The target is a bacterial rhodanese domain-containing protein.

Target sequence: MITDATKNIRIVSTPEPEDLIIDVRHPSEVEELPLPLDTSIILQIPFFTLLEKLHELNPSQNYLIYCDKGVMSRLQANILWEKGFHKVGILKSPIN

Starting nanobody, numbered sequentially along the chain: EVQLVESGGGLVQAGGSLRLSCVASGISIEDLFLAWYRQPPGNERDWVATIFEDITEYADSVKGRFTVSRDNAKNTLYLQMNSLEPEDTATYYCWDEEREIWGQGTLVTVSS

This is the structural model for those sequences.
């Protein structure tokens, strides 16, 4: 069992070129405020579908998890870390 | 039809404890993203805590005093509130994050 000492999950304000962004927001939130990052690749994977899509993700890839308020992105980053995604980070929302 | 019904609110003195329940019907809570929110009188609803499986997050204002948990056999989400303060006075709601469904709320009043 992995201890839950966490785990140096990085929190960043600005993506690096090698980062892929996973926007985990509920679709209703995306409709209201599209994420305007035109130099980054954004995967839209709502939080309630992320676990079933893990097989489509590469654990060696740098991912940044995004949501508006930081709560769901922290939860999802921890879930991914426990599933072997040790390069996962959190993209800080300018709102929070 | 999915429904969430909160209960356990009431009047409590500062320093006291109270446990709120949120019973779900129409769905098993086992794999849900569930949250507690609260709405102080005359204010907006504020996030309190979120749980998925055994992973939890808390608002800074309640960390160390409140504990969210669930009992899958009773299909019930709990909020254990300890060391209550007058600022905790609010109507407390449970929320299904995916389905965007609110319960009806249960009132907690903390007297000084």
């Amino acid at each position: 069992m992995i201890t839950d000492a966490t785990k140096n999950i990085r929190i960043v304000s600005t993506p690096e070129p090698e980062d892929l962004i996973i926007d985990v927001r509920h679709p209703s939130e995306v409709e209201e405020l599209p994420l305007p990052l035109d130099t980054s690749i954004i995967l839209q994977i709502p939080f309630f579908t992320l676990l079933e899509k893990l097989h489509e993700l590469n654990p060696s890839q740098n991912y940044l998890i995004y949501c508006d308020k930081g709560v769901m992105s922290r939860l999802q980053a921890n879930i991914l870390w426990e599933k072997g995604f040790h390069k996962v980070g959190i993209l800080k929302s300018p709102i929070n | 039809e999915v429904q969430l019904v909160e209960s356990g609110g009431g009047l409590v003195q500062a320093g006291g404890s109270l446990r709120l329940s949120c019973v779900a019907s129409g769905i098993s809570i086992e794999d849900l993203f569930l949250a507690w929110y609260r709405q102080p009188p005359g204010n907006e609803r504020d996030w309190v805590a979120t749980i998925f499986e055994d992973i939890t997050e808390y608002a800074d204002s309640v960390k160390g005093r409140f504990t969210v948990s669930r009992d899958n056999a009773k299909n019930t989400l709990y909020l254990q509130m300890n060391s209550l303060e007058p600022e905790d006075t609010a109507t407390y709601y449970c929320w299904d994050e995916e389905r965007e469904i609110w319960g009806q709320g249960t009132l907690v009043t903390v007297s000084s």

All structures and binding effects described here are computed predictions, not measurements.

The first variant changes the binder's Thr50 to Phe in CDR2 and Glu100 to Tyr in CDR3. Thr50 rests against the target's Leu75, while Glu100 touches its His26 and hydrogen-bonds to its Ser28. Of the two, the starting baseline and the variant, the better predicted binder is the baseline. No reliable pose emerges, so either larger ring could be responsible.

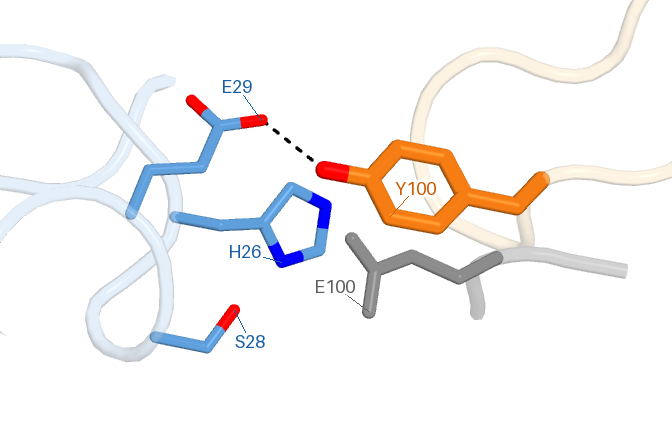
Glu100 to Tyr near His26, Ser28 and Glu29, with the old side chain gray, the new one orange and target residues blue. These views use one predicted model apiece and draw its polar contacts as dashes; the text counts only contacts that most of the models share.

Next come Phe33 to Arg in CDR1 and Thr56 to Ser in CDR2. Phe33 packs against the target's Phe47, Met72 and Gln76, whereas Thr56 only grazes its Leu75. Following these substitutions, the nanobody is expected to bind far less tightly. Its placement is uncertain, but a charge on a largely nonpolar patch seems the likelier cause.

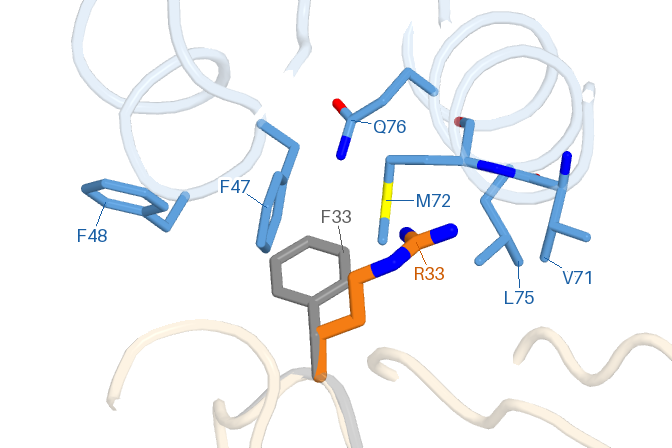
Phe33 to Arg, overlaid on the baseline pose, near target Phe47, Met72 and Gln76.

Phe33 to Leu is paired with Glu100 to Asp, altering the binder's contacts with target Phe47, Met72 and Gln76 and with His26 and Ser28, respectively. This variant is predicted to bind much worse. It has no dependable pose. Both substitutions keep the general chemistry but shorten the side chain, so reach may matter at either site.

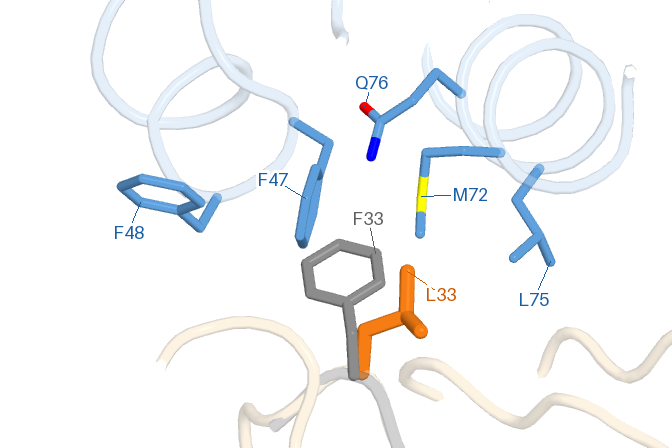
Phe33 to Leu, overlaid on the baseline pose, near target Phe47, Met72 and Gln76.

Another variant combines Phe33 to Gln, Ile55 to Phe and Glu98 to Lys. In the baseline, Phe33 covers the patch around target Phe47, and Ile55 meets target Leu75 and Ile79. Glu98 lies against target Phe47 and Phe48, with a backbone hydrogen bond to His26. The modelled interaction loses strength against the baseline. With no trustworthy pose, the added polarity, added bulk and reversed charge cannot be told apart.

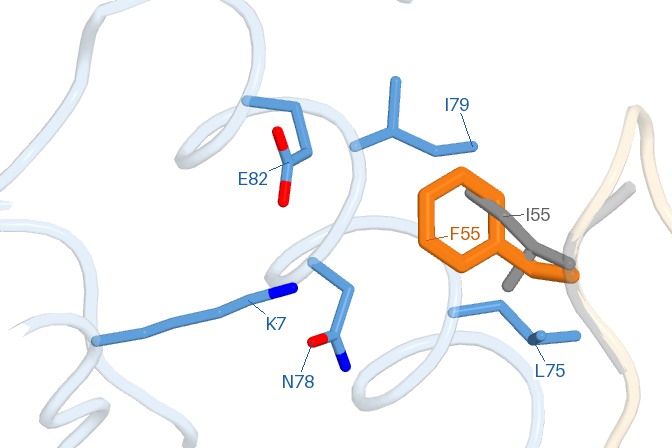
Ile55 to Phe near target Leu75, Asn78, Ile79 and Glu82.

In CDR2, Thr56 to His accompanies Glu57 to Ala. Thr56 brushes target Leu75, while Glu57 packs against target Arg74 and Leu75 and forms a salt bridge with that arginine. The pair is a large predicted loss for binding. The pose is unresolved, though alanine can supply neither the charge nor much of the packing.

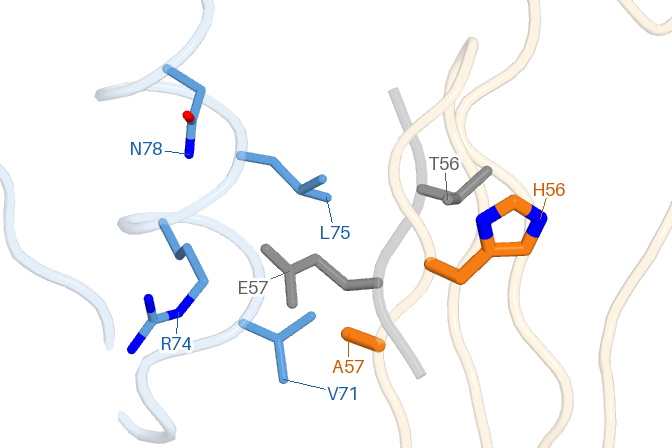
Glu57 to Ala and Thr56 to His near target Arg74, Leu75 and Asn78.

Now consider Thr50 to Ile, Ile55 to Val and Thr56 to Ala. All three original residues meet target Leu75, Thr56 only faintly, and Ile55 also reaches Ile79. Between baseline and variant, the predictions favor the variant, which becomes the new baseline.

Ile50 spreads onto target Val71 and Met72 as well as Leu75, while Val55 and Ala56 keep their predecessors' partners. The binder's Phe33 gains target Phe48, and its Glu57 loses the salt bridge to Arg74. Replacing a hydroxyl with hydrocarbon at position 50 plausibly suits this greasy helix face, although no substitution is tested alone.

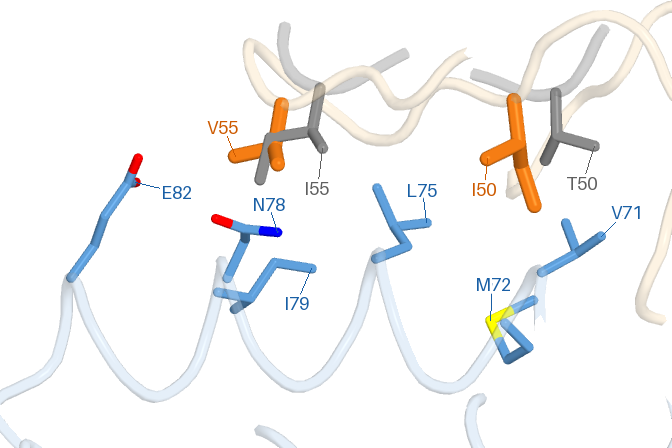
Ile55 to Val and Thr50 to Ile near target Val71, Met72, Leu75 and Ile79.

On this background come Phe33 to Val and Tyr58 to Asp. Phe33 now contacts target Phe47, Phe48, Met72 and Leu75, and Tyr58 makes a backbone hydrogen bond to target Arg74. With these changes, the nanobody is expected to bind less tightly. Asp58 keeps that bond, but Val33 retains only Phe47 and Met72, suggesting that valine is too small to span the patch.

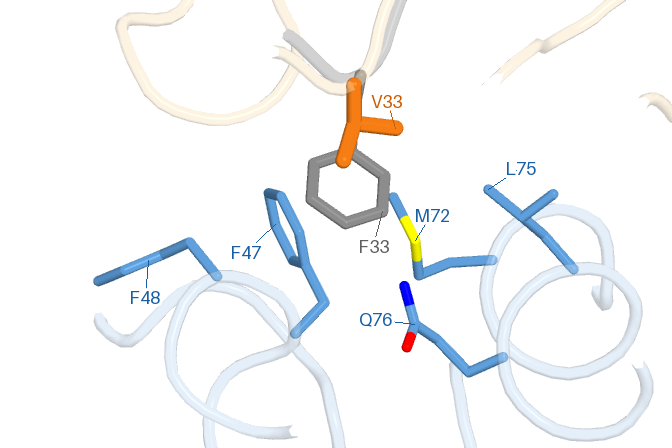
Phe33 to Val near target Phe47, Phe48, Met72 and Leu75.

The next variant changes Phe33, Phe52 and Glu57 each to Leu. Phe33 sits on the patch just described, and Phe52 on target Leu51 and Ile79. Glu57 lies along target Arg74 and Leu75 and hydrogen-bonds to Asn78. The variant binds worse in the prediction.

Leu33 loses target Phe48, Leu52 trades Leu51 for Leu75, and Leu57 gives up the hydrogen bond while reaching Ala5. Elsewhere, the binder's Ile51 meets target Ile2, Glu53 forms a salt bridge with target Lys83, and Asp54 bonds backbone to backbone with target Thr3. These additions apparently fail to make up for the two lost rings.

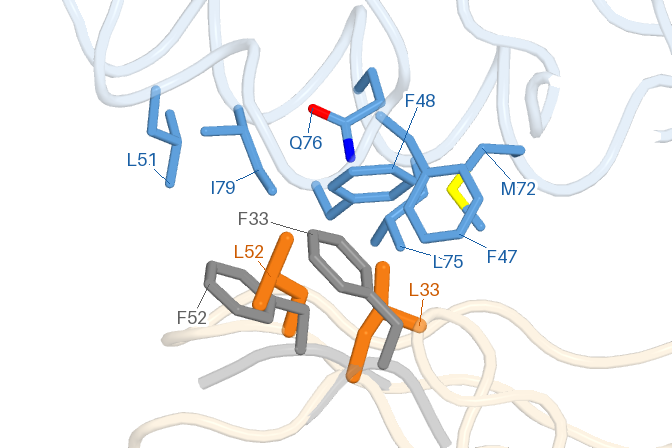
Phe33 to Leu and Phe52 to Leu near target Phe47, Phe48, Leu51 and Ile79.

Phe33 to Asp is combined with Glu57 to Ala, replacing the ring beside target Phe47 and Met72 and the side chain along target Arg74 and Leu75. The computed interaction is far weaker than the baseline's. No convincing pose is found. Burying a carboxylate among nonpolar residues is generally costly, and alanine would also remove packing.

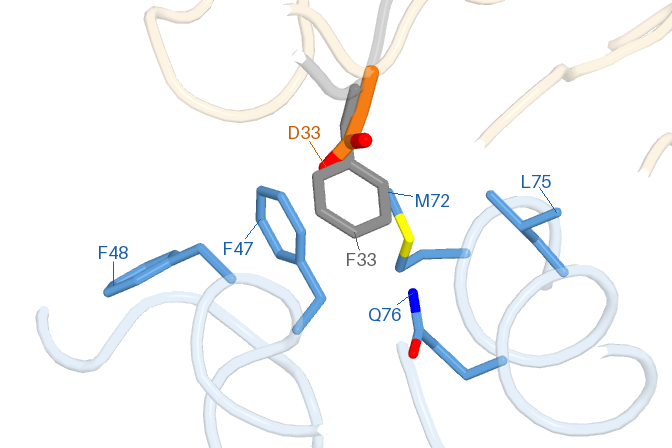
Phe33 to Asp near target Phe47, Phe48, Met72 and Leu75.

Ile50 to Ala comes with Glu97 to Leu in CDR3. Ile50 covers target Val71, Met72 and Leu75, and Glu97 leans on target Phe47 and Met72. Together they are a large predicted loss for binding. The model cannot place this variant firmly. Alanine may leave a gap over the helix, and the effect of Leu97 cannot be separated from that.

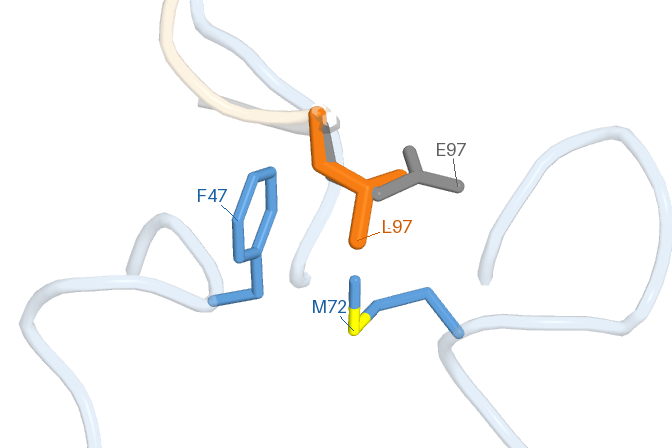
Glu97 to Leu, overlaid on the baseline pose, near target Phe47 and Met72.

Take Phe33 to Gly with Phe52 to Ser. The first ring contacts target Phe47, Phe48, Met72 and Leu75, and the second Leu51 and Ile79. Of the two designs, the baseline is by far the better predicted binder. The variant lacks a reliable pose, perhaps because so much nonpolar surface is removed at once.

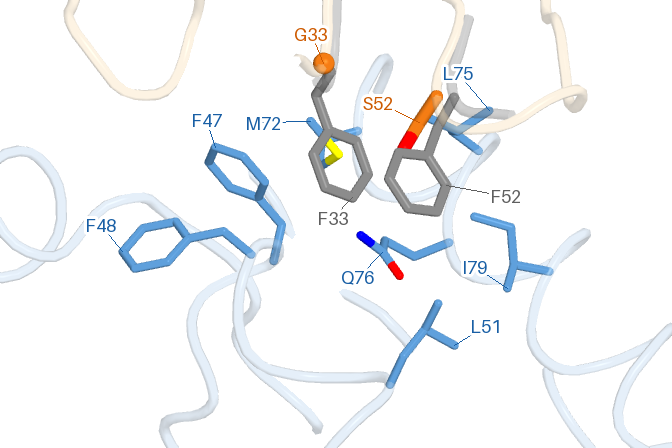
Phe33 to Gly and Phe52 to Ser, overlaid on the baseline pose, near target Phe47, Leu51, Met72 and Ile79.

Another combination is Phe33 to Met, Glu57 to Tyr and Glu97 to Met. Phe33 and Glu97 share target Phe47 and Met72, while Glu57 meets target Arg74, Leu75 and Asn78. After these substitutions, the nanobody is expected to bind much less tightly. Its pose is uncertain, but the result suggests that hydrophobic character alone is not enough across these sites.

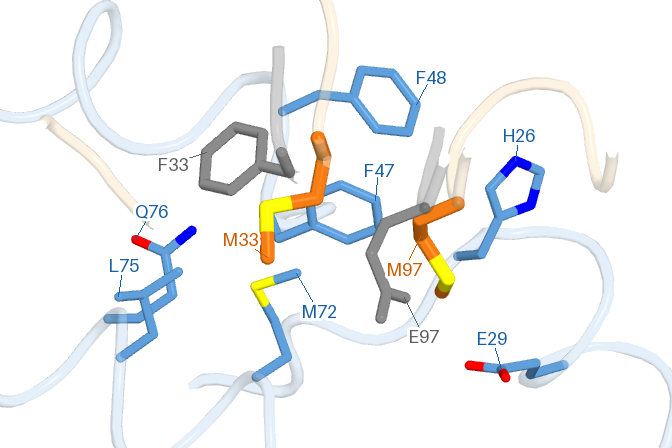
Phe33 to Met and Glu97 to Met, overlaid on the baseline pose, near target Phe47, Phe48 and Met72.

Tyr58 to Glu joins Glu97 to Phe and Glu98 to Trp. Tyr58 has its backbone bond to target Arg74, and the two glutamates border target Phe47, with Glu97 also on Met72 and Glu98 on Phe48 and His26. This variant is predicted to bind far worse. Adjacent bulky rings might crowd CDR3, though there is no dependable pose to show it.

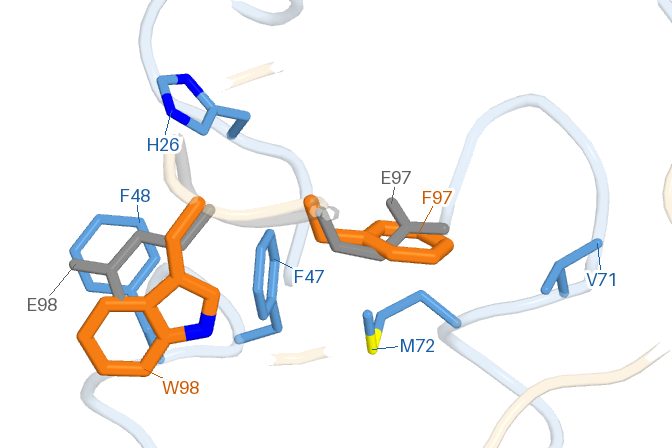
Glu98 to Trp and Glu97 to Phe, overlaid on the baseline pose, near target His26, Phe47, Phe48 and Met72.

Next are Glu57 to His, Ala59 to Glu and Glu97 to Met. Glu57 touches target Arg74, Leu75 and Asn78, Ala59 has no consistent partner, and Glu97 touches target Phe47 and Met72. The modelled interaction loses a great deal of strength. The pose is unresolved and the cause unclear, though each variant replacing Glu97 has fared poorly.

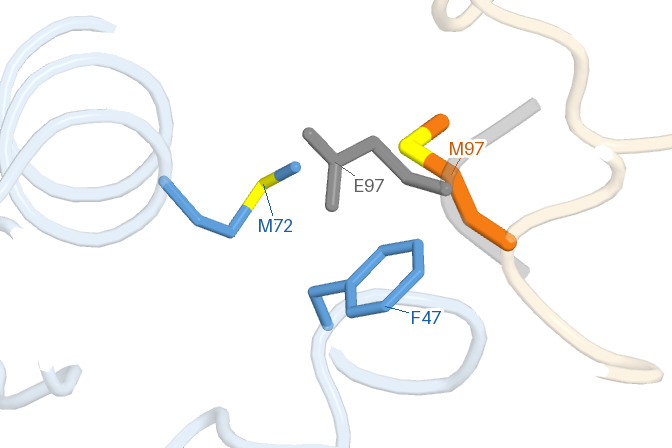
Glu97 to Met near target Phe47 and Met72.

Val55 to Ile, which restores the starting residue, is paired with Glu57 to Leu. Val55 contacts target Leu75 and Ile79, and Glu57 packs along target Arg74 and Leu75 while hydrogen-bonding to Asn78. The pair is a predicted gain for binding, and both substitutions enter the baseline.

Ile55 extends to target Asn78 and Glu82. Leu57 loses the hydrogen bond but still lies against Arg74 and Leu75, where it may suit the hydrocarbon stem of the arginine. Either could account for the gain. Leu57 also appeared in the unsuccessful triple-leucine variant, which points to the replaced phenylalanines as the problem there.

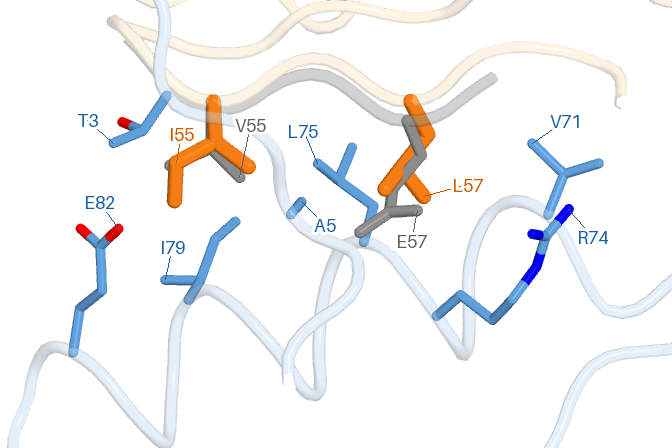
Val55 to Ile and Glu57 to Leu near target Arg74, Leu75, Ile79 and Glu82.

Ile50 to Phe is then tested with Ala56 to Thr. In this baseline, Ile50 rests on target Val71 and Leu75, and Ala56 skims target Ile2 and Thr3. Of the two designs, the baseline is predicted to bind far better. Phe50 reaches target Val71, Met72 and Leu75, and Thr56 grazes Ile2 and Asp4, so the contacts do not explain the drop. Both variants carrying Phe50 lose, however, suggesting that the ring fits poorly.

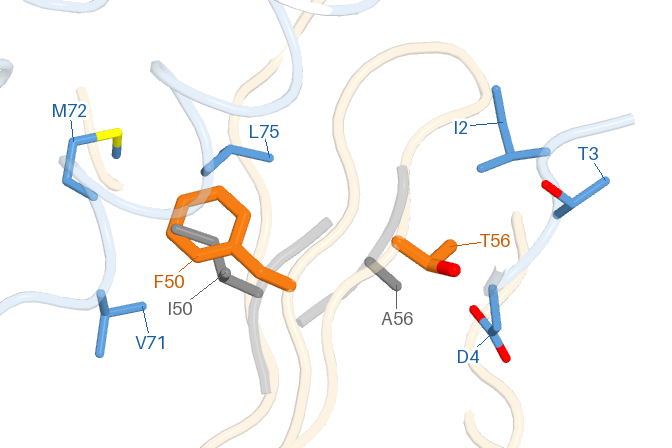
Ile50 to Phe and Ala56 to Thr near target Ile2, Thr3, Val71, Met72 and Leu75.

The best design overall differs from the start by Thr50 to Ile, Thr56 to Ala and Glu57 to Leu. It is predicted to bind far better than the starting nanobody, with moderate confidence in the modelled interface.

Final sequence: EVQLVESGGGLVQAGGSLRLSCVASGISIEDLFLAWYRQPPGNERDWVAIIFEDIALYADSVKGRFTVSRDNAKNTLYLQMNSLEPEDTATYYCWDEEREIWGQGTLVTVSS

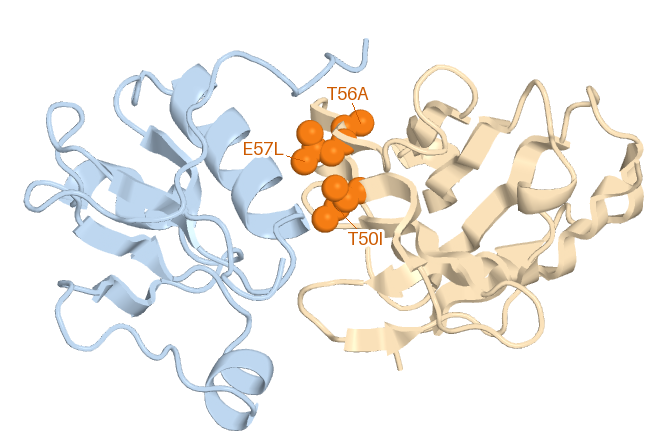
The final complex, with the target pale blue, the binder pale orange and side chains that differ from the start as orange spheres.

The predictions favor close nonpolar packing on the target's helix face at Val71, Met72, Leu75 and Ile79, and on the neighboring Phe47 and Phe48. On the binder, that means keeping the aromatic Phe33 and Phe52, alongside framework Trp47, and using branched aliphatic side chains at Ile50, Ile55 and Leu57. Position 56 makes little contact and accommodates alanine, and the salt bridge to target Arg74 appears dispensable.

In CDR3, the predictions favor retaining Glu97, Glu98 and Glu100, which together cover target Phe47, Phe48 and Met72 and hydrogen-bond to His26 and Ser28. They disfavor smaller, polar or charged replacements for Phe33, phenylalanine or alanine at position 50, and alanine or rings at position 57. Because the substitutions always come in groups, each of these preferences is an inference, best supported where it recurs, as at Phe33.